The starting design was a 69-residue minibinder that laid its first and third helices against a mostly helical surface of its target, ribosome modulation factor from Nocardiaceae.

Target sequence: MWHMSEQRRYEQVSRSGYPASFVDIVKAQTEGATALMSNAPLSACPYLADRSERGRFLAIMWQRGWRAKQQQAARLPAE

Starting design: SDEEEQERLAGELLGLVDRYLDQAGEGVRDPELIEEIKRVIRAIREVAERRGDTETVAALKRLWDFVSN

Folding the sequences together gives this model.
Amino acid sequence: MWHMSEQRRYEQVSRSGYPASFVDIVKAQTEGATALMSNAPLSACPYLADRSERGRFLAIMWQRGWRAKQQQAARLPAE
Amino acid sequence: SDEEEQERLAGELLGLVDRYLDQAGEGVRDPELIEEIKRVIRAIREVAERRGDTETVAALKRLWDFVSN
């Protein structure tokens, strides 16, 4: 649970002021990466049907994880 | 409190992960950033384990694997 009244504390609260918990954010990001490794398309994102602020945010987190893993896979032989 | 410490560290970690995702999107892989992420993951895991927060511990393992690969 985030502290809903704290929009101005940027170090901790702006992160915890997201419309989703820390656990949900990390889950979304890592699930996106896992989906890329399984050759799932971006359209497989489970949050796309959730039109709430939380769902739209988590969709972004999932897609960022998916895209990050795609870029990492393209670079692994060089790194 | 342990809860406040965990929240503080979690905020720090999300900022580092945001930077990691930006770098990854640009095709950049910075090993020093990855090590800092892992350092903070270990710190949060210690606190979350004391609190019995098994969901956070599981999420941290996912993140560790994500940045390691």

The binder's Ala10, Leu13, Leu14 and Leu60 gathered around target Phe22. Further along the first helix, Asp18 and Asp22 formed salt bridges with target Arg64, while Leu21 lay against that arginine and target Gln29. On the third helix, Ala59, Arg62, Leu63 and Phe66 covered a strip of the target comprising Val23, Val26, Thr30 and Ala33.

All structures and outcomes here were computed, and none was confirmed by experiment. Each design was made from, and compared with, the best one so far, called the reference.

## Design 1: Ala10Glu and Gly25Glu

In the binder's first helix, Ala10 rested on target Phe22 and Gly25 grazed target Gln71. Bearing glutamate at both positions, the binder was predicted to bind far more strongly, and this design became the reference.

Glu10 stayed on Phe22, while Glu25 formed a salt bridge with target Arg64 and leaned on target Arg67. Elsewhere, binder Thr56 met Phe22 and binder Arg62 gained a hydrogen bond to target Thr30. A negative charge beside the arginines was a plausible source of the gain, though this comparison could not separate the replacements.

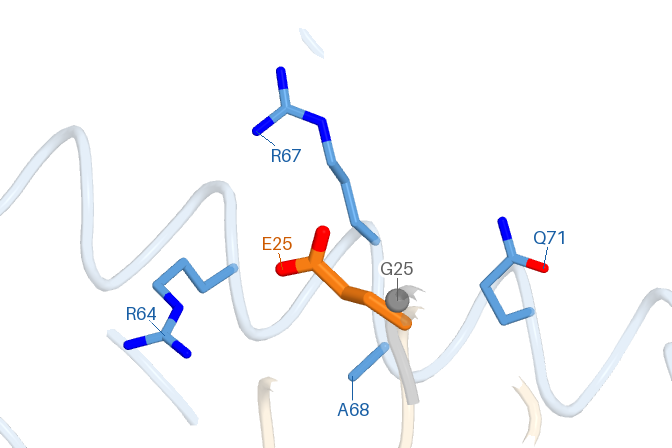
Gly25Glu with target Arg64, Arg67, Ala68 and Gln71, showing the old residue in gray, the new in orange and the target's in blue. Dashes in these pictures mark polar contacts in a single prediction; only those that persist from model to model count as bonds in the text.

## Design 2: Tyr20Trp

Tyr20, in the binder's first helix, hydrogen-bonded to target Gln72. When Tyr20Trp was introduced into the reference, predicted binding improved, and the tryptophan was carried forward with both glutamates.

Trp20 gave up the hydrogen bond and only brushed Gln72, but binder Phe66 gained contacts with target Gly65, Ala68 and Lys69. The benefit may therefore have been indirect, with the larger ring changing how the third helix sat.

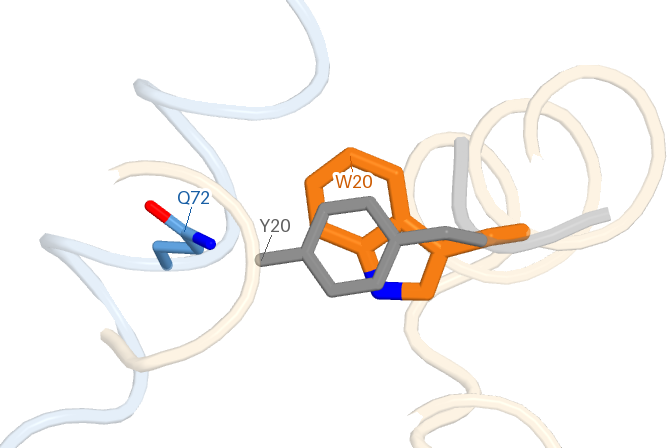
Tyr20Trp with target Gln72.

## Design 3: Val17Pro

Binder Val17 sat within the first helix, just reaching target Gln29. In the model, Val17Pro rendered the binder far less sticky toward the target, and the reference was kept.

The binder could not be placed reliably, so there were no new contacts to read. Proline lacks the backbone amide hydrogen that a helix needs, and it probably disrupted the helix linking the target's Phe22 and Arg64 patches.

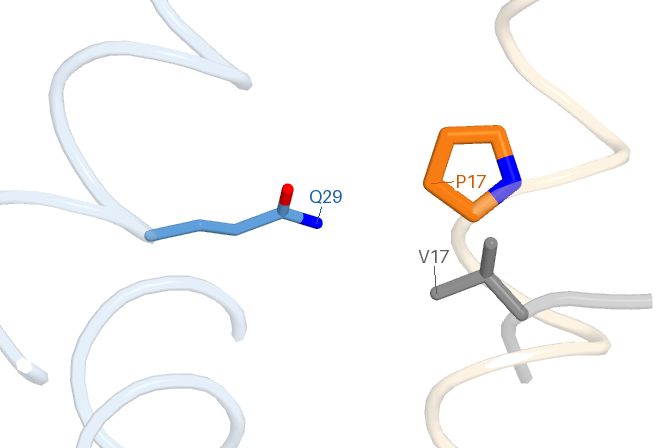
Val17Pro with target Gln29.

## Design 4: Glu26Arg and Val67Ile

Binder Glu26, in the first helix, had no consistent target contact, and Val67, in the third, skimmed target Gln72. Together the replacements were predicted to be roughly neutral for binding, and neither was kept. Arg26 found no partner and Ile67 still only skimmed Gln72, suggesting that both positions were peripheral.

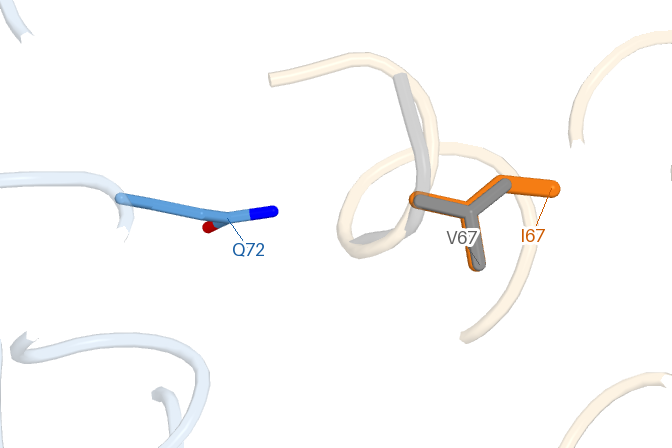
Val67Ile with target Gln72.

## Design 5: Leu21Trp

Leu21, in the binder's first helix, fitted against target Gln29 and Arg64. Following Leu21Trp, computed binding was sharply reduced, so the leucine stayed.

Trp21 kept those neighbors, hydrogen-bonded to Gln29 and reached target Gly65 and Ala68. However, binder Ala24, Leu63 and Phe66 lost their contacts with target Ala68, Val26 and Gly65, respectively. The bulky ring seemed to prop the surfaces apart: a residue can gain contacts of its own at the expense of the wider interface.

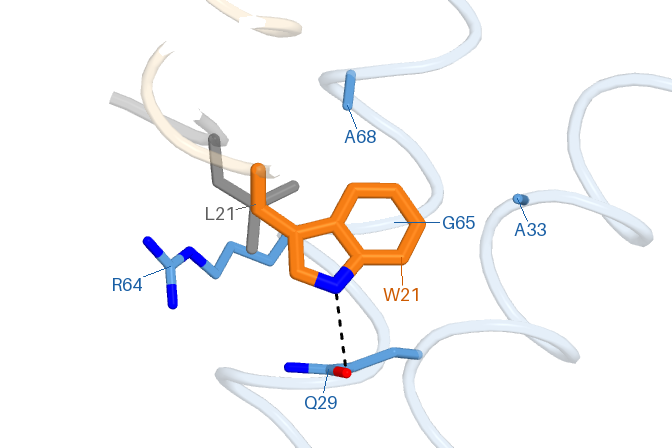
Leu21Trp with target Gln29, Ala33, Arg64, Gly65 and Ala68.

## Design 6: Val67Ile

Binder Val67, at the fringe of target Gln72, was now replaced alone. All told, the Val67Ile variant was expected to bind much as the reference did, and it was set aside. Ile67 held no lasting target contact, so its extra carbon apparently had nothing to cover.

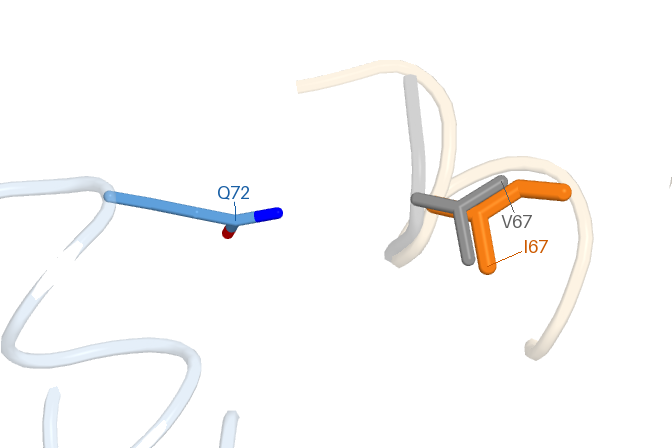
Val67Ile alone, with target Gln72.

## Design 7: Gly11His and Glu32Pro

Neither Gly11 in the binder's first helix nor Glu32 in its second touched the target consistently. Bearing both replacements, the binder had about the same predicted affinity, and the reference stood.

His11 settled against target Tyr18 without evident benefit, and Pro32 stayed off the interface. This proline was probably tolerated because it lay near the start of a helix, where the missing amide hydrogen matters less than at position 17.

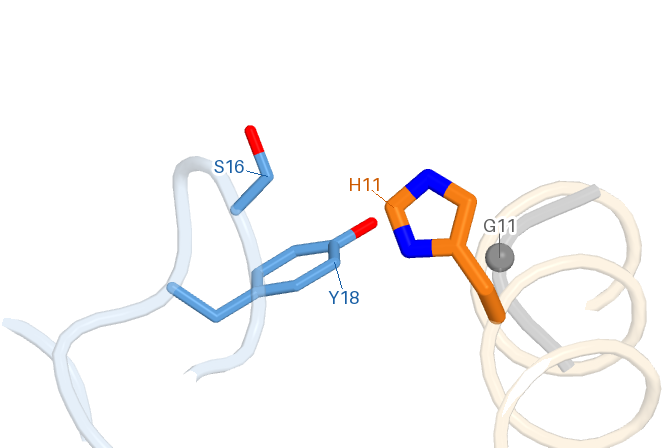
Gly11His with target Ser16 and Tyr18.

## Design 8: Lys61Glu and Arg62Lys

On the binder's third helix, Lys61 had no regular target partner, while Arg62 lay on target Thr30 and hydrogen-bonded to it. When both replacements entered the reference, modelled binding held steady, and they were not retained. Glu61 remained unengaged, and Lys62 touched Thr30 without the hydrogen bond, which suggested that the bond was dispensable.

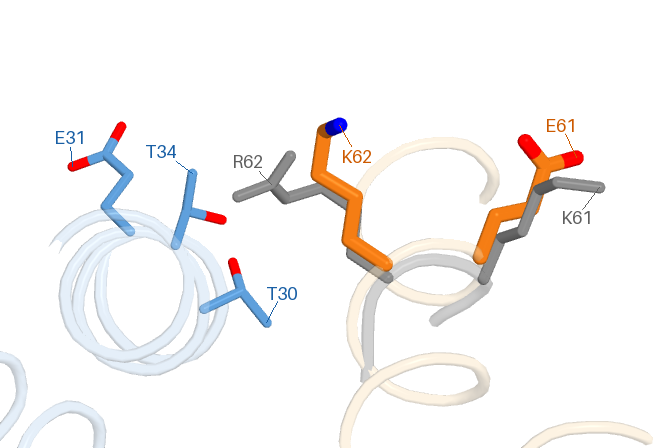
Arg62Lys and Lys61Glu with target Thr30, Glu31 and Thr34.

## Design 9: Asp30Asn and Glu35Ala

Binder Asp30, in a loop, and Glu35, in the second helix, lay away from the target. Removing their charges left the binder about as sticky in the prediction, so the reference remained.

Neither new residue reached the target. Binder Glu10 gained a salt bridge with target Arg15, and binder Glu25 added packing against target Arg64 and Ala68, but these distant shifts brought no clear advantage.

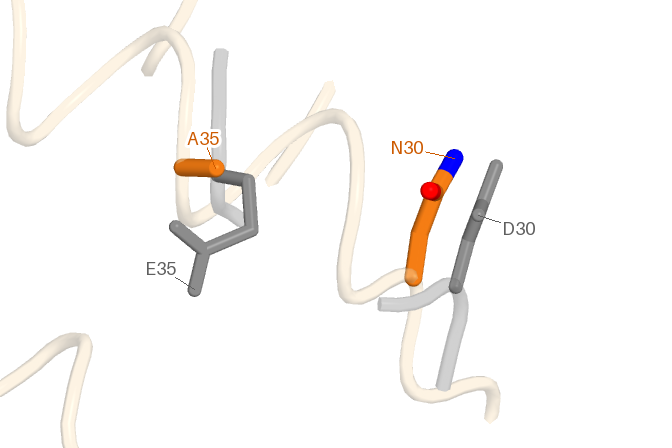
Asp30Asn and Glu35Ala, with no target residue close enough to draw.

## Design 10: Glu26Arg and Val28Ile

Binder Glu26 and Val28, at the end of the first helix and in the following loop, lacked stable target contacts. The pair of replacements was computed to be essentially neutral and was dropped. Arg26 again found no partner, and Ile28 merely grazed target Arg75, probably too lightly to matter.

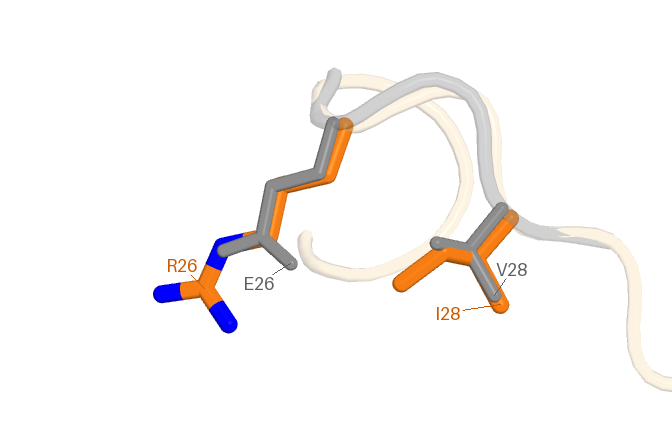
Val28Ile and Glu26Arg, with no target residue near enough to show.

## Design 11: Glu12Gln

Glu12 belonged to the binder's first helix but made no persistent target contact. Following Glu12Gln, predicted binding was practically unaltered, and the reference was kept. Gln12 was equally unengaged, so the charge here appeared to matter little.

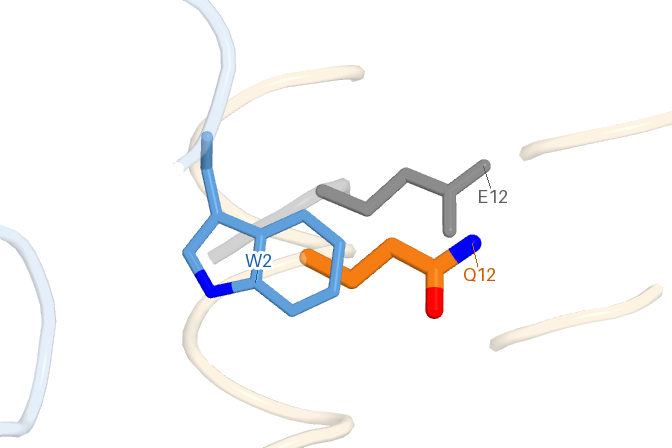
Glu12Gln with target Trp2.

## Design 12: Glu7Phe and Leu21Met

In the binder's first helix, Glu7 brushed target Arg15, and Leu21 sat against target Gln29 and Arg64. All told, the double variant was predicted to bind about as well as the reference and was not adopted.

Phe7 lay against target Arg15 and Ser16, while Met21 preserved the leucine's contacts. Flexible and close to leucine in size, methionine probably fitted where tryptophan had not.

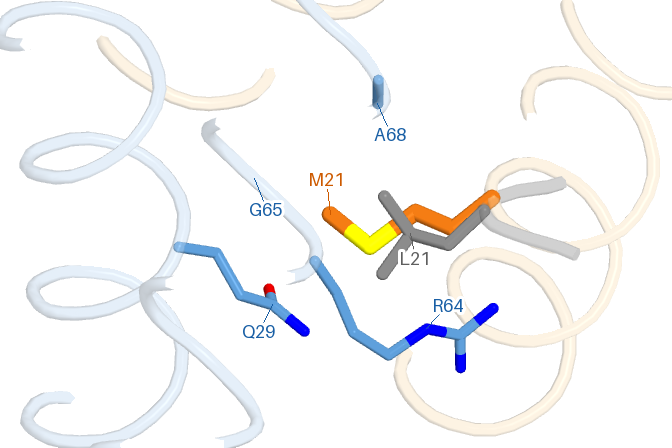
Leu21Met with target Gln29, Arg64, Gly65 and Ala68.

## Design 13: Glu46Ala

Glu46, in the binder's second helix, lay outside the interface. Bearing Glu46Ala, the binder bound with much the same computed strength, and the reference stood. Ala46 also stayed clear of the target, consistent with this helix serving mainly as a scaffold.

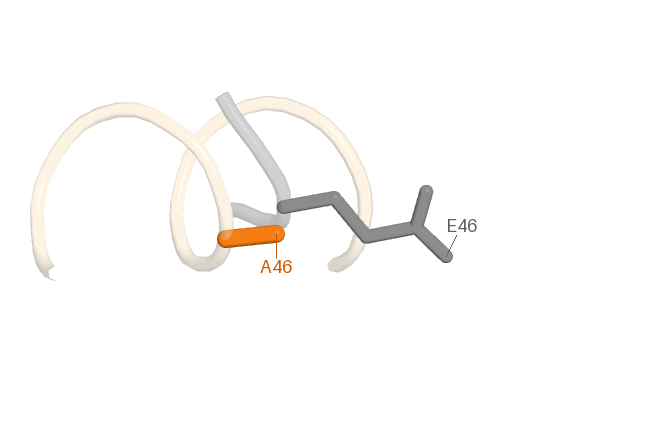
Glu46Ala, with no target residue within drawing range.

## Design 14: Val17Thr and Leu63Glu

Binder Val17 lightly touched target Gln29, and Leu63, in the third helix, rested on target Val26. When Val17Thr and Leu63Glu were introduced, predicted binding declined, and both were discarded.

Thr17 kept its faint contact, whereas Glu63 only skimmed target Val26, Gln29 and Thr30. Putting a charge against a hydrophobic patch was the likelier cause, although a cost from the more polar threonine could not be excluded.

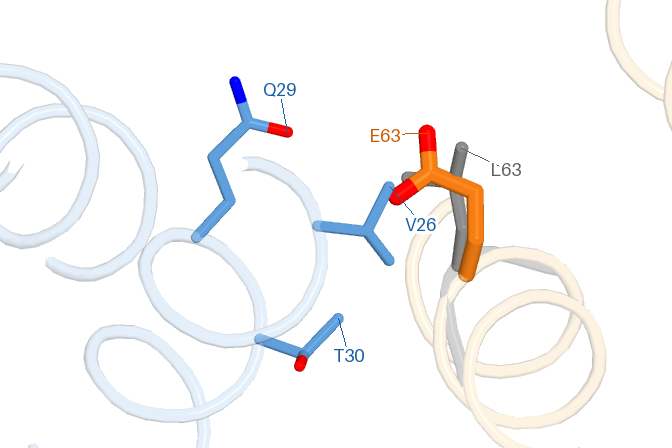
Leu63Glu with target Val26, Gln29 and Thr30.

## Design 15: Glu7Asp and Glu10Ala

Binder Glu7, which just reached target Arg15, was shortened, and Glu10, on target Phe22, returned to its starting alanine. In the model, these replacements made the binder neither clearly more nor less sticky, and the reference remained.

Asp7 formed a salt bridge with Arg15 and Ala10 still touched Phe22, though binder Thr56 no longer did. This pointed toward Gly25Glu as the main contributor in design 1, unless the new salt bridge masked a loss.

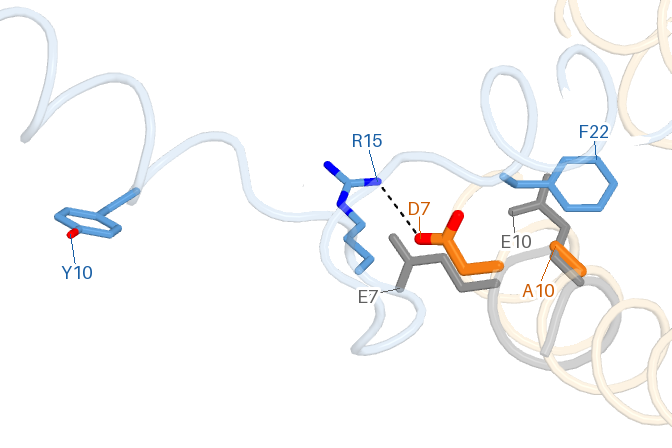
Glu10Ala and Glu7Asp with target Tyr10, Arg15 and Phe22.

## Design 16: Glu10Gln

This replacement removed the charge of binder Glu10, beside target Phe22, while nearly preserving its shape. Glu10Gln was predicted to be about neutral for binding and was not kept. Gln10 lay on Phe22 as alanine and glutamate had, so the position seemed not to need a charge.

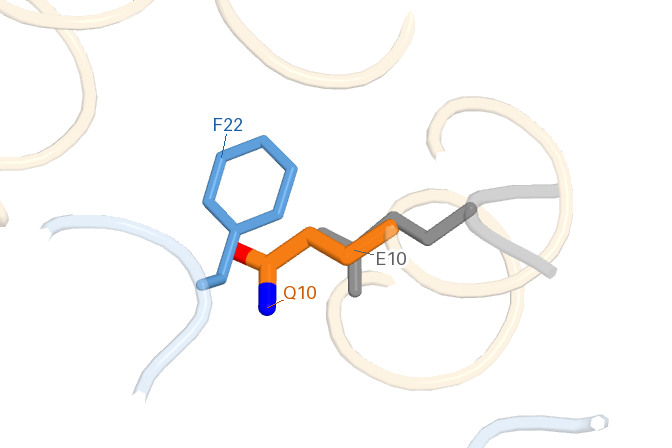
Glu10Gln with target Phe22.

## Design 17: Leu21Met and Asp22Asn

Binder Leu21 touched target Gln29 and Arg64, and its neighbor Asp22 formed a salt bridge with that arginine. Following both replacements, expected binding was essentially unaltered, and the reference stood.

Met21 kept the same contacts, and Asn22 hydrogen-bonded to Arg64. With binder Asp18 and Glu25 still supplying negative charge, a neutral partner at position 22 was probably enough.

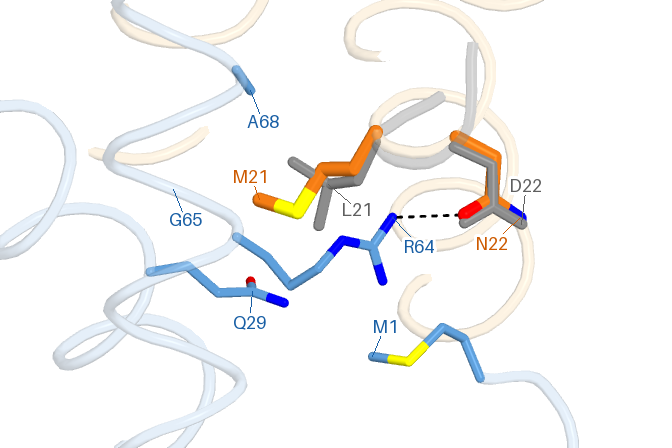
Leu21Met and Asp22Asn with target Met1, Gln29, Arg64, Gly65 and Ala68.

## What the predictions favored

The best design overall was design 2, which carried Ala10Glu, Tyr20Trp and Gly25Glu and was predicted to bind far more strongly than the start.

Final sequence: SDEEEQERLEGELLGLVDRWLDQAEEGVRDPELIEEIKRVIRAIREVAERRGDTETVAALKRLWDFVSN

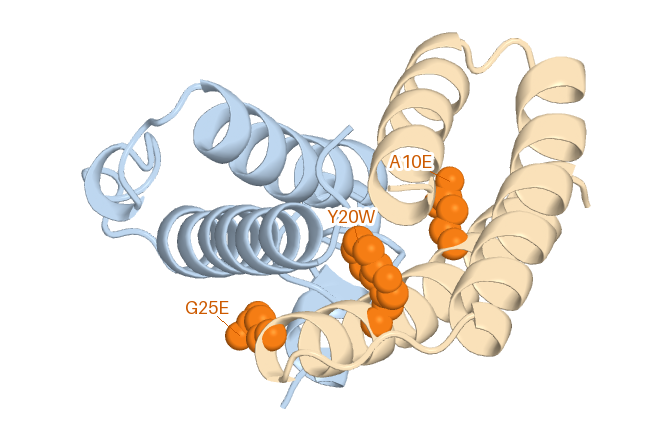
The whole final complex, with the target pale blue, the binder pale orange and side chains that differ from the start as orange spheres.

The predictions favored a largely hydrophobic cover for target Phe22 and Val26, supplied by binder Leu13, Leu14, Ala59, Leu60 and Leu63, together with acidic side chains at binder positions 18, 22 and 25 around target Arg64. Glu25 was the likeliest source of the large gain, though it was never tested alone, and position 22 tolerated asparagine. Tryptophan was preferred to tyrosine at position 20, perhaps because it helped seat the aromatic ring of binder Phe66 against target Gly65, Ala68 and Lys69. Position 21 suited a medium-sized nonpolar side chain, either leucine or methionine.

Replacements at the rim or on the second helix made little predicted difference, even when they added contacts. The changes to avoid were proline within the first helix at position 17, a ring as bulky as tryptophan at position 21 and, probably, a negative charge in place of Leu63.